Nanobody substitutions against a putative pterin-4-alpha-carbinolamine dehydratase

The target is a putative pterin-4-alpha-carbinolamine dehydratase from Sphaerotilaceae. The site is a largely helical surface, bordered by loops near both ends of the chain.

Target sequence: MTLADLPTHCSNEVTALSEAEVSDLLDQISGWRLTQGALERRINFPNFHQTMAFVNAVAQLANEQDHHPDMHIAYGRCVVRFNTHSVRGISVNDFICAQLVNAMQPTSA

Starting nanobody, 120 residues: QVQLQESGGGLVQPGGSLRLSCAASGSRSRIINMGWYRQAPGKQREQVATIIGYVMTDYADSVKGRFTISRDNAKNTVYLQMNSLKPEDTAVYYCNANVLVTLVKTEESWGQGTQVTVSS

Folding the sequences together gives this model.
């Protein structure tokens, strides 16, 4: 299973991925790790304004995908966590959304 | 493929304002960001403003406080409000979009450009 083969939009028909499938997809996606049953990424910002701009962008993405993360917000940091409660685990939707979050970030010079 | 159509360019006096528009049409692919770039004669194309995820904006230092980028989600259209225009803002302004083709592949799309001339 490759990240490139996944749909670009979440769906309501998903199953839990095996540990091997999760490990395989994690090797293909930048910046995310499996922590306490969720895909997690920590993103730092220089100030609260930029932090909240990112948070609101993730919120809009989540609403469009109908798949929502937990987010932990501090002055210059956001921790984004995806899992799929309906399957009690990680599904392809978690990886779709994680990669969509990555695509939202500006490329560093 | 996404097609971009720009409008709103023209001739304006220094201190004046213009509003550029760029409508995206075509592909069902997800547009992940849109932006405005400009190119003056003999210079490289430079970023003016980008908008990511409809709310995350970035501006060139030379336009901060004078230009505002915004995006209308319903119309899939991006705008550049240009205030307090200076002769140095004279350039062809290009709309740009990055479109997600697969989760790991993006493609860039460019408009044909619209001329902005700031002159007495």
């Amino acid at each position: 299973m490759t990240l490139a083969d996944l749909p670009t939009h979440c769906s309501n028909e998903v199953t839990a991925l095996s540990e091997a499938e999760v490990s395989d997809l994690l090797d293909q996606i930048s910046g995310w790790r499996l922590t306490q049953g969720a895909l997690e990424r920590r993103i730092n910002f220089p100030n609260f304004h930029q932090t909240m701009a990112f948070v609101n962008a993730v919120a809009q993405l989540a609403n469009e995908q109908d798949h929502h993360p937990d987010m932990h917000i501090a002055y210059g940091r956001c921790v984004v966590r995806f899992n799929t409660h309906s399957v009690r685990g990680i599904s392809v939707n978690d990886f779709i959304c994680a990669q969509l979050v990555n695509a939202m970030q500006p490329t560093s010079a | 493929q996404v097609q971009l159509q720009e409008s709103g360019g023209g001739l304006v006096q220094p201190g004046g304002s213009l509003r550029l528009s760029c409508a995206a049409s075509g592909s069902r692919s997800r547009i992940i960001n849109m932006g405005w770039y400009r190119q003056a004669p003999g210079k490289q194309r430079e970023q003016v403003a980008t908008i990511i995820g409809y709310v995350m904006t970035d501006y060139a230092d030379s336009v901060k406080g004078r230009f505002t980028i915004s995006r209308d989600n319903a119309k899939n259209t991006v705008y550049l409000q240009m205030n307090s225009l200076k002769p140095e803002d004279t350039a062809v302004y290009y709309c740009n979009a990055n479109v997600l083709v697969t989760l790991v592949k993006t493609e860039e799309s460019w408009g044909q450009g619209t001329q902005v001339t700031v002159s007495s």

All structures and binding outcomes here are computed rather than measured. Numbering runs sequentially along each chain and follows no antibody scheme.

At the start, the binder's CDR1 meets target Glu64 and Ala103. CDR2 lies along the target helix from Ala53 to Gln60 and reaches Met104 and Pro106, while CDR3 sits where the target's N-terminal segment meets Ile96, Gln99 and Leu100.

1. The likely effect of Ile32Lys with Tyr54Gln is that binding stays about the same. Binder Lys32 still rests against target Ala103, while Gln54 meets target Ala53 and Ala57 instead of Gln60. The whole pose shifts, gaining some contacts and losing others in a trade that may even out. The starting design stays.

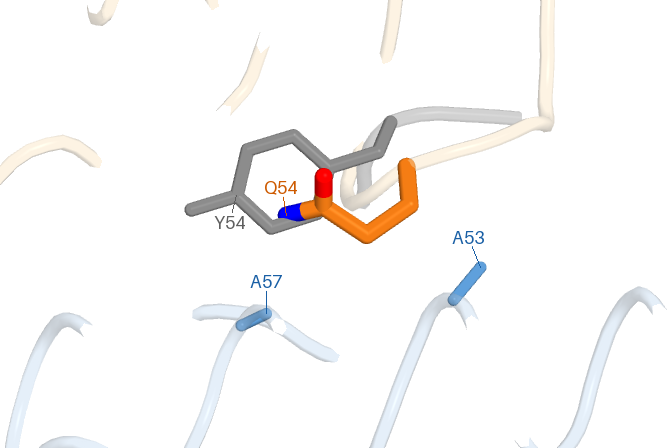
Tyr54Gln near target Ala53 and Ala57, with the old binder laid onto the new pose, the old side chain gray, the new one orange and target residues blue. In every panel, a dashed line is a polar contact in that particular model; the discussion ignores those that don't recur across predictions.

2. The Tyr54His, Leu103Asp variant is predicted to associate far less readily than the starting design, and is dropped. No reliable complex emerges. Binder Leu103 normally nestles among target Leu6, Thr8, Ile96, Gln99 and Leu100, where burying a carboxylate is probably costly, though His54 may contribute.

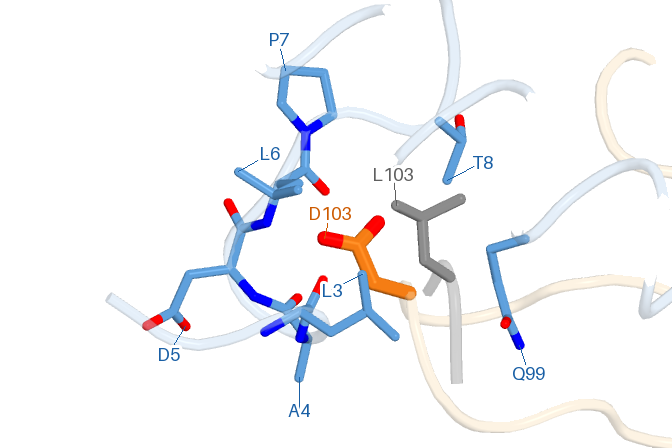
Leu103Asp laid onto the earlier pose, beside target Leu3 through Thr8 and Gln99.

3. Introduced into the starting design, Tyr54Leu, Thr102Leu and Leu103Ile produce a predicted loss in binding and are not kept. Binder Leu54 and Leu102 only graze the target. Ile103 occupies the hydrophobic pocket but lacks the backbone hydrogen bond to target Gln99, so shape may matter there as well as hydrophobicity.

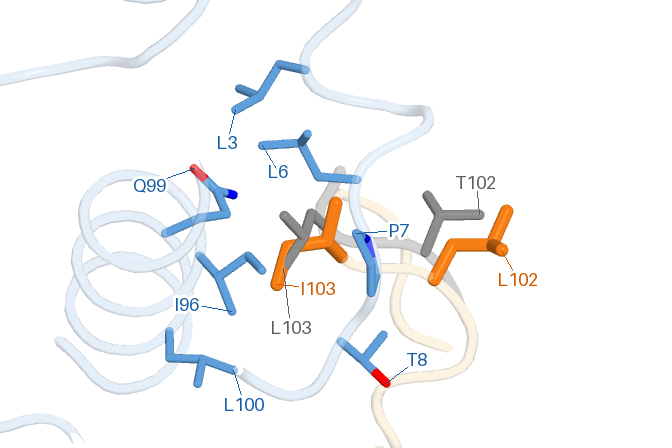
Leu103Ile and Thr102Leu with target Leu6, Thr8, Ile96, Gln99 and Leu100.

4. The expected effect of Ile32Thr, Ile52Asp and Leu103His is much weaker binding, and all are discarded. The model cannot place this binder with confidence. Each substitution puts a polar group where an aliphatic side chain met largely nonpolar target surface, so any of them could be responsible.

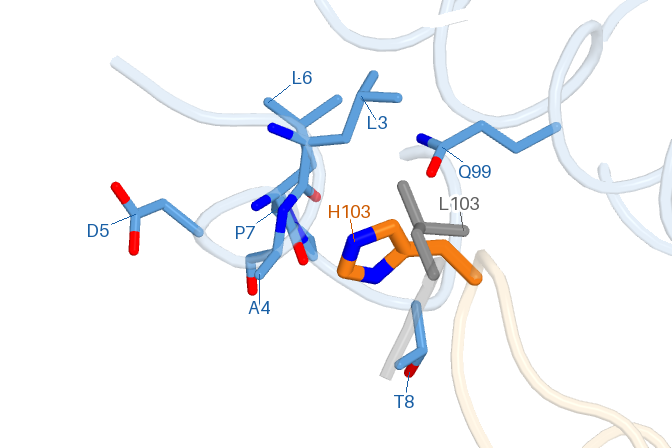
Leu103His beside target Leu3 through Thr8 and Gln99.

5. The Ile52Val, Gly53Tyr, Tyr54Gln variant is predicted to associate more readily, and becomes the best design so far. Where binder Gly53 only brushed target Gln60, Tyr53 spreads across Ala57, Gln60, Leu61, Glu64 and Met104. Binder Val52 keeps target Met104 but gives up Pro106, and Gln54 hardly reaches Gln60. The ring filling unused space is the likeliest explanation, although this round does not isolate it.

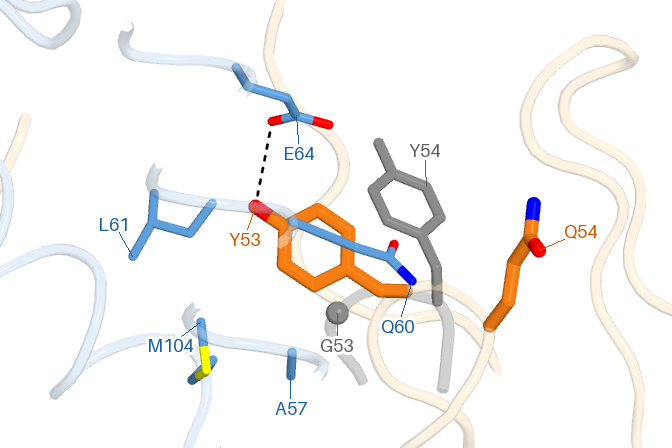
Gly53Tyr and Tyr54Gln with target Ala57, Gln60, Leu61, Glu64 and Met104.

6. Added to the best design so far, Arg30Ile, Ile32Leu and Val52Ile produce essentially no change in modelled binding and are not adopted. Binder position 30 exchanges its salt bridge to target Glu64 for packing against Thr8, His9 and Leu100, which may compensate. Binder positions 32 and 52 keep their partners.

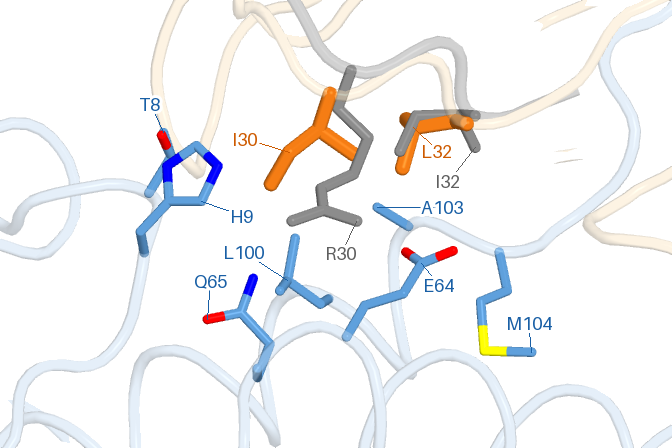
Arg30Ile and Ile32Leu with target Thr8, His9, Glu64, Leu100 and Ala103.

7. With Arg30Gly, Ile32Phe and Tyr53Pro, binding is expected to get far weaker, so the round 5 design stands. There is no dependable pose to inspect. Glycine cannot form the salt bridge to target Glu64, and proline removes the broad ring contact while possibly distorting CDR2.

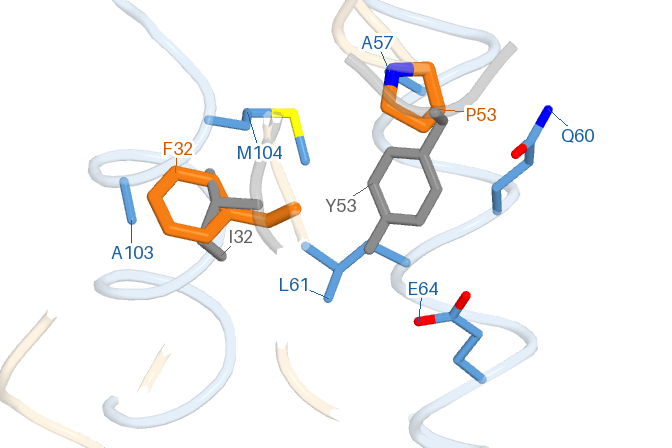
Tyr53Pro and Ile32Phe laid onto the earlier pose, near target Ala57, Leu61, Glu64, Ala103 and Met104.

8. The Thr102Leu, Leu103Phe variant is computed to associate far less readily and is set aside. It finds no convincing pose. Binder Thr102 only skims the surface, whereas Leu103 is surrounded by target side chains, suggesting that a rigid phenyl ring fits poorly there.

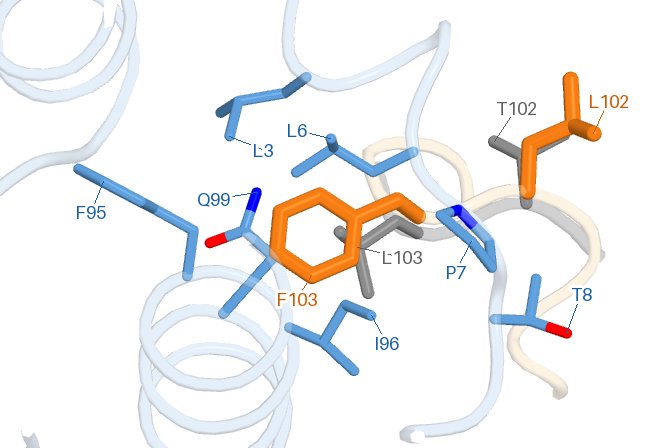
Leu103Phe and Thr102Leu with target Leu3, Leu6, Thr8, Phe95, Ile96 and Gln99.

9. Together, Leu100Glu, Thr102Val and Leu103Phe produce a large predicted loss in binding and are rejected. Again the complex is uncertain. Phe103 is shared with the previous round, which adds to the suspicion against it, but binder Leu100 also gives way to a charge where it lay against target Thr8.

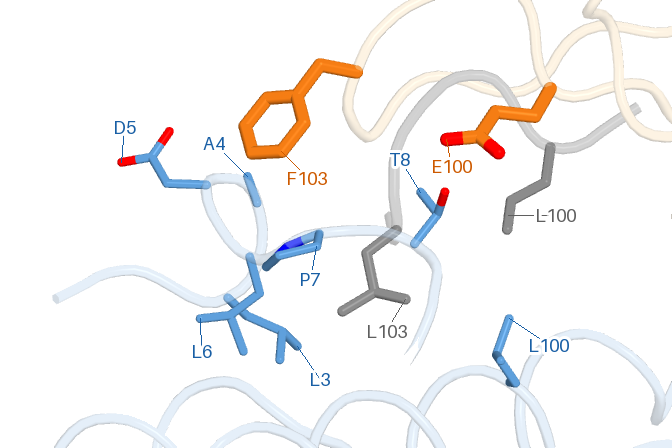
Leu103Phe and Leu100Glu laid onto the earlier pose, beside target Leu3 through Thr8 and Leu100.

10. The modelled effect of Tyr53Phe with Leu100Glu is far weaker binding, and neither is kept. Without a trustworthy pose, contacts cannot explain it. Binder Glu100 now appears in two poor variants, though losing the tyrosine hydroxyl could also matter.

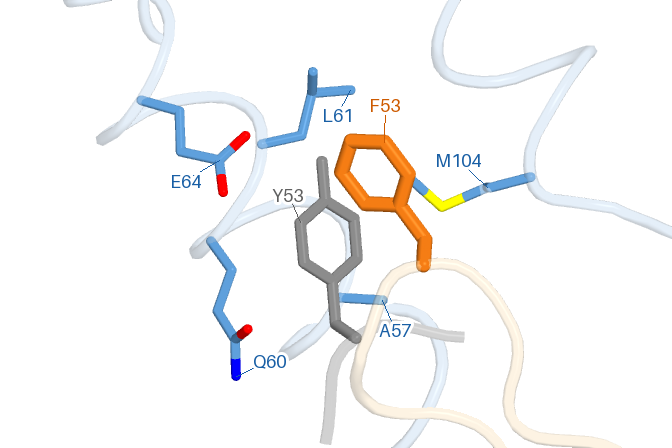
Tyr53Phe laid onto the earlier pose, with target Ala57, Gln60, Leu61, Glu64 and Met104.

11. The Leu103Ile, Val104Ser variant is predicted to associate less readily and goes no further. Binder Ile103 loses target Leu3 and Leu6 while picking up Ala4, and Ser104 retains only Leu3. Farther off, the salt bridge from binder Arg30 breaks and Tyr53 leaves target Ala57, hinting that CDR2 and CDR1 depend on how CDR3 sits.

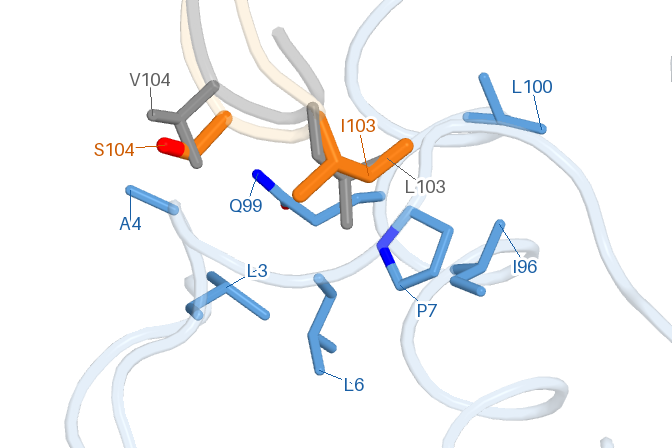
Leu103Ile and Val104Ser with target Leu3, Ala4, Leu6, Ile96, Gln99 and Leu100.

12. Introduced into the round 5 design, Ile32Leu and Asn98Arg produce a predicted gain in binding, giving a new best design so far. Binder Asn98 had no steady partner, but the longer Arg98 hydrogen-bonds to the backbone of target Ala103. Binder Leu32 keeps its contact with that alanine, while Tyr53 loses target Met104. The new bond plausibly explains the gain, although neither substitution is tested alone.

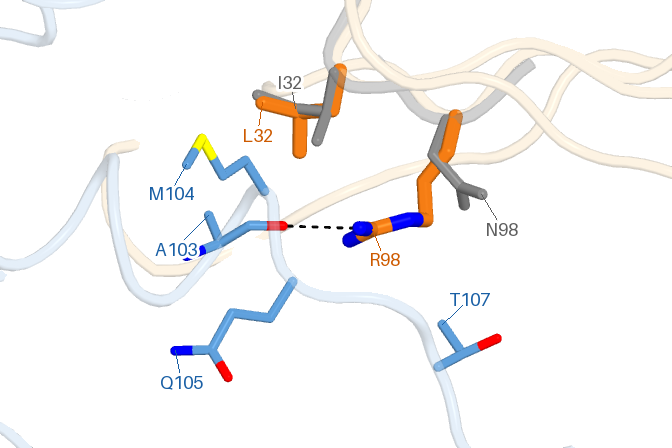
Ile32Leu and Asn98Arg with target Ala103, Met104, Gln105 and Thr107.

13. Gln54Asn, Arg98His and Leu103Gln are expected to make binding much weaker and are discarded. Binder His98 loses the bond to target Ala103, and Gln103 loses target Leu3, Ile96 and Leu100. New hydrogen bonds, from Asn54 to target Gln60 and from Gln103 to the backbone of target Pro7, apparently cannot make up for this.

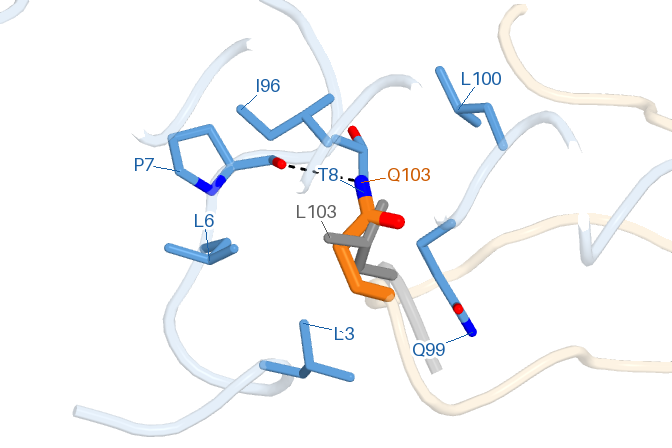
Leu103Gln with target Leu3, Leu6, Pro7, Ile96, Gln99 and Leu100.

14. The Leu32Glu, Tyr53Asp, Asp58Thr variant is predicted to associate far less readily and is dropped. No credible complex results. Binder Glu32 would put a charge against target Ala103, and Asp53 would replace the ring with an acid near target Glu64, both probably unfavorable. Binder Asp58 had no stable contact to lose.

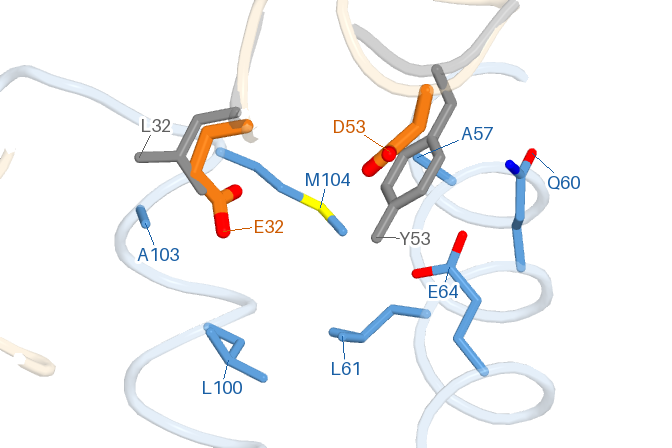
Tyr53Asp and Leu32Glu with target Ala57, Gln60, Leu61, Glu64 and Ala103.

15. In the best design so far, Val52Ile, Val104Thr and Glu108Asp produce a computed loss in binding and are not retained. Binder Ile52 and Thr104 add contacts with target Gln105 and Gln99 respectively, and position 108 remains unengaged. However, binder Leu32 leaves target Ala103 and Leu103 loses its backbone bond to target Gln99, which may outweigh the additions.

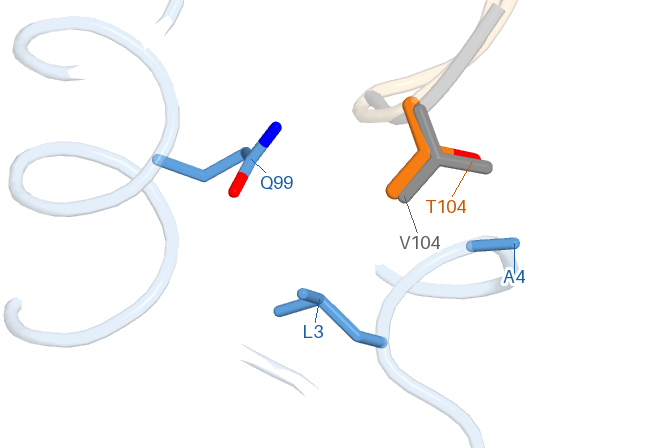
Val104Thr with target Leu3, Ala4 and Gln99.

16. The predicted effect of Val52Ile, Arg98Tyr and Val104Ile is weaker binding, so the round 12 design stays. Both isoleucines preserve or extend their packing. Binder Tyr98, though, merely brushes target Thr107 instead of bonding to Ala103, and Tyr53 loses its hydrogen bond to target Glu64. Those missing bonds are a plausible cause.

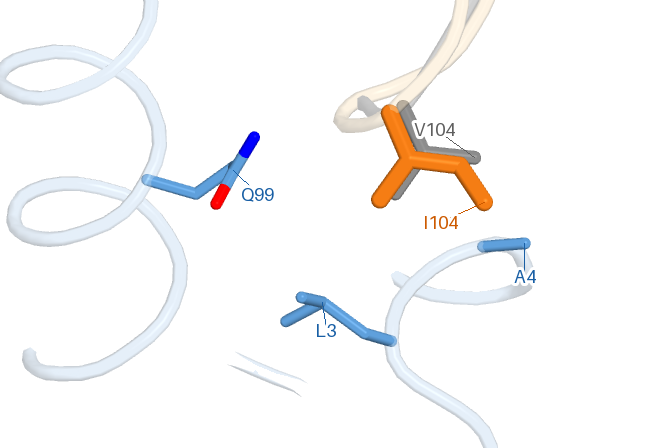
Val104Ile with target Leu3, Ala4 and Gln99.

17. The Arg30Tyr, Thr102Ser, Val104Thr variant is modelled as associating less readily and is left behind. Binder Ser102 and Thr104 keep their predecessors' contacts, while Tyr30 lies against target His9. Target Glu64 loses both the salt bridge and the hydrogen bond from binder Tyr53, which may account for the decline.

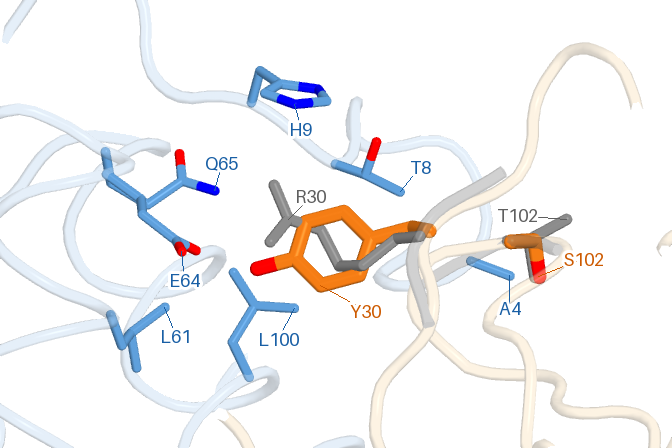
Arg30Tyr and Thr102Ser with target Ala4, Thr8, His9 and Glu64.

18. Introduced into the best design so far, Arg30Asp, Leu32Phe and Val55Met produce a predicted loss in binding and are not kept. Binder Asp30 cannot pair with target Glu64, Phe32 moves from target Ala103 to Leu100, and the binder's own Leu100 leaves target Thr8. Binder Met55 still touches target Asn56 and Ala57, so the CDR1 changes seem the likelier cause.

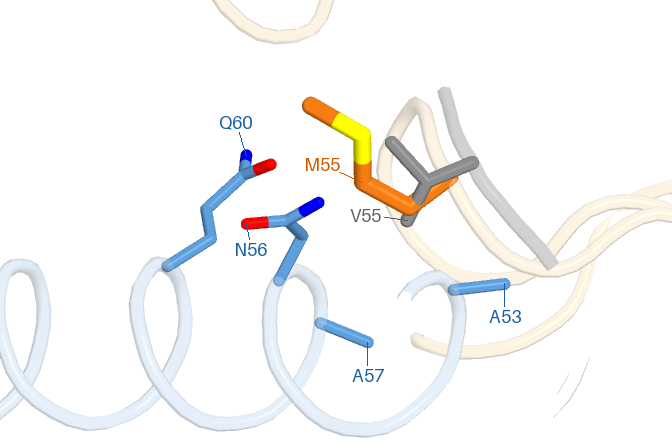
Val55Met with target Ala53, Asn56, Ala57 and Gln60.

The best design overall comes from round 12 and carries Ile32Leu, Ile52Val, Gly53Tyr, Tyr54Gln and Asn98Arg. It is predicted to bind far better than the start, with a moderately confident interface.

Final sequence: QVQLQESGGGLVQPGGSLRLSCAASGSRSRILNMGWYRQAPGKQREQVATIVYQVMTDYADSVKGRFTISRDNAKNTVYLQMNSLKPEDTAVYYCNARVLVTLVKTEESWGQGTQVTVSS

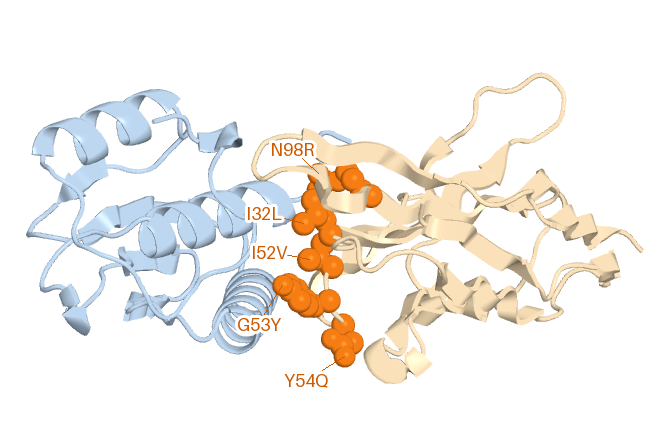
The final complex, with the target pale blue, the binder pale orange and side chains that differ from the start as orange spheres.

The predictions favor a binder with two anchors. One is leucine at position 103, seated among target Leu3, Leu6, Ile96, Gln99 and Leu100. The other is tyrosine at 53, lying across target Ala57, Gln60, Leu61 and Glu64. Around them, they favor arginine at binder 98 to reach the backbone of target Ala103, and arginine at 30 to pair with target Glu64, though a variant with isoleucine at 30 holds level. Nonpolar side chains at binder positions 32, 52, 55, 56, 100 and 104 complete the packing.

Because substitutions always come in groups, the cautions are inferences. The predictions disfavor polar, aromatic or beta-branched replacements for binder Leu103, removal of Tyr53 or Arg98, and acids at binder positions 30, 32, 52, 53, 100 or 103.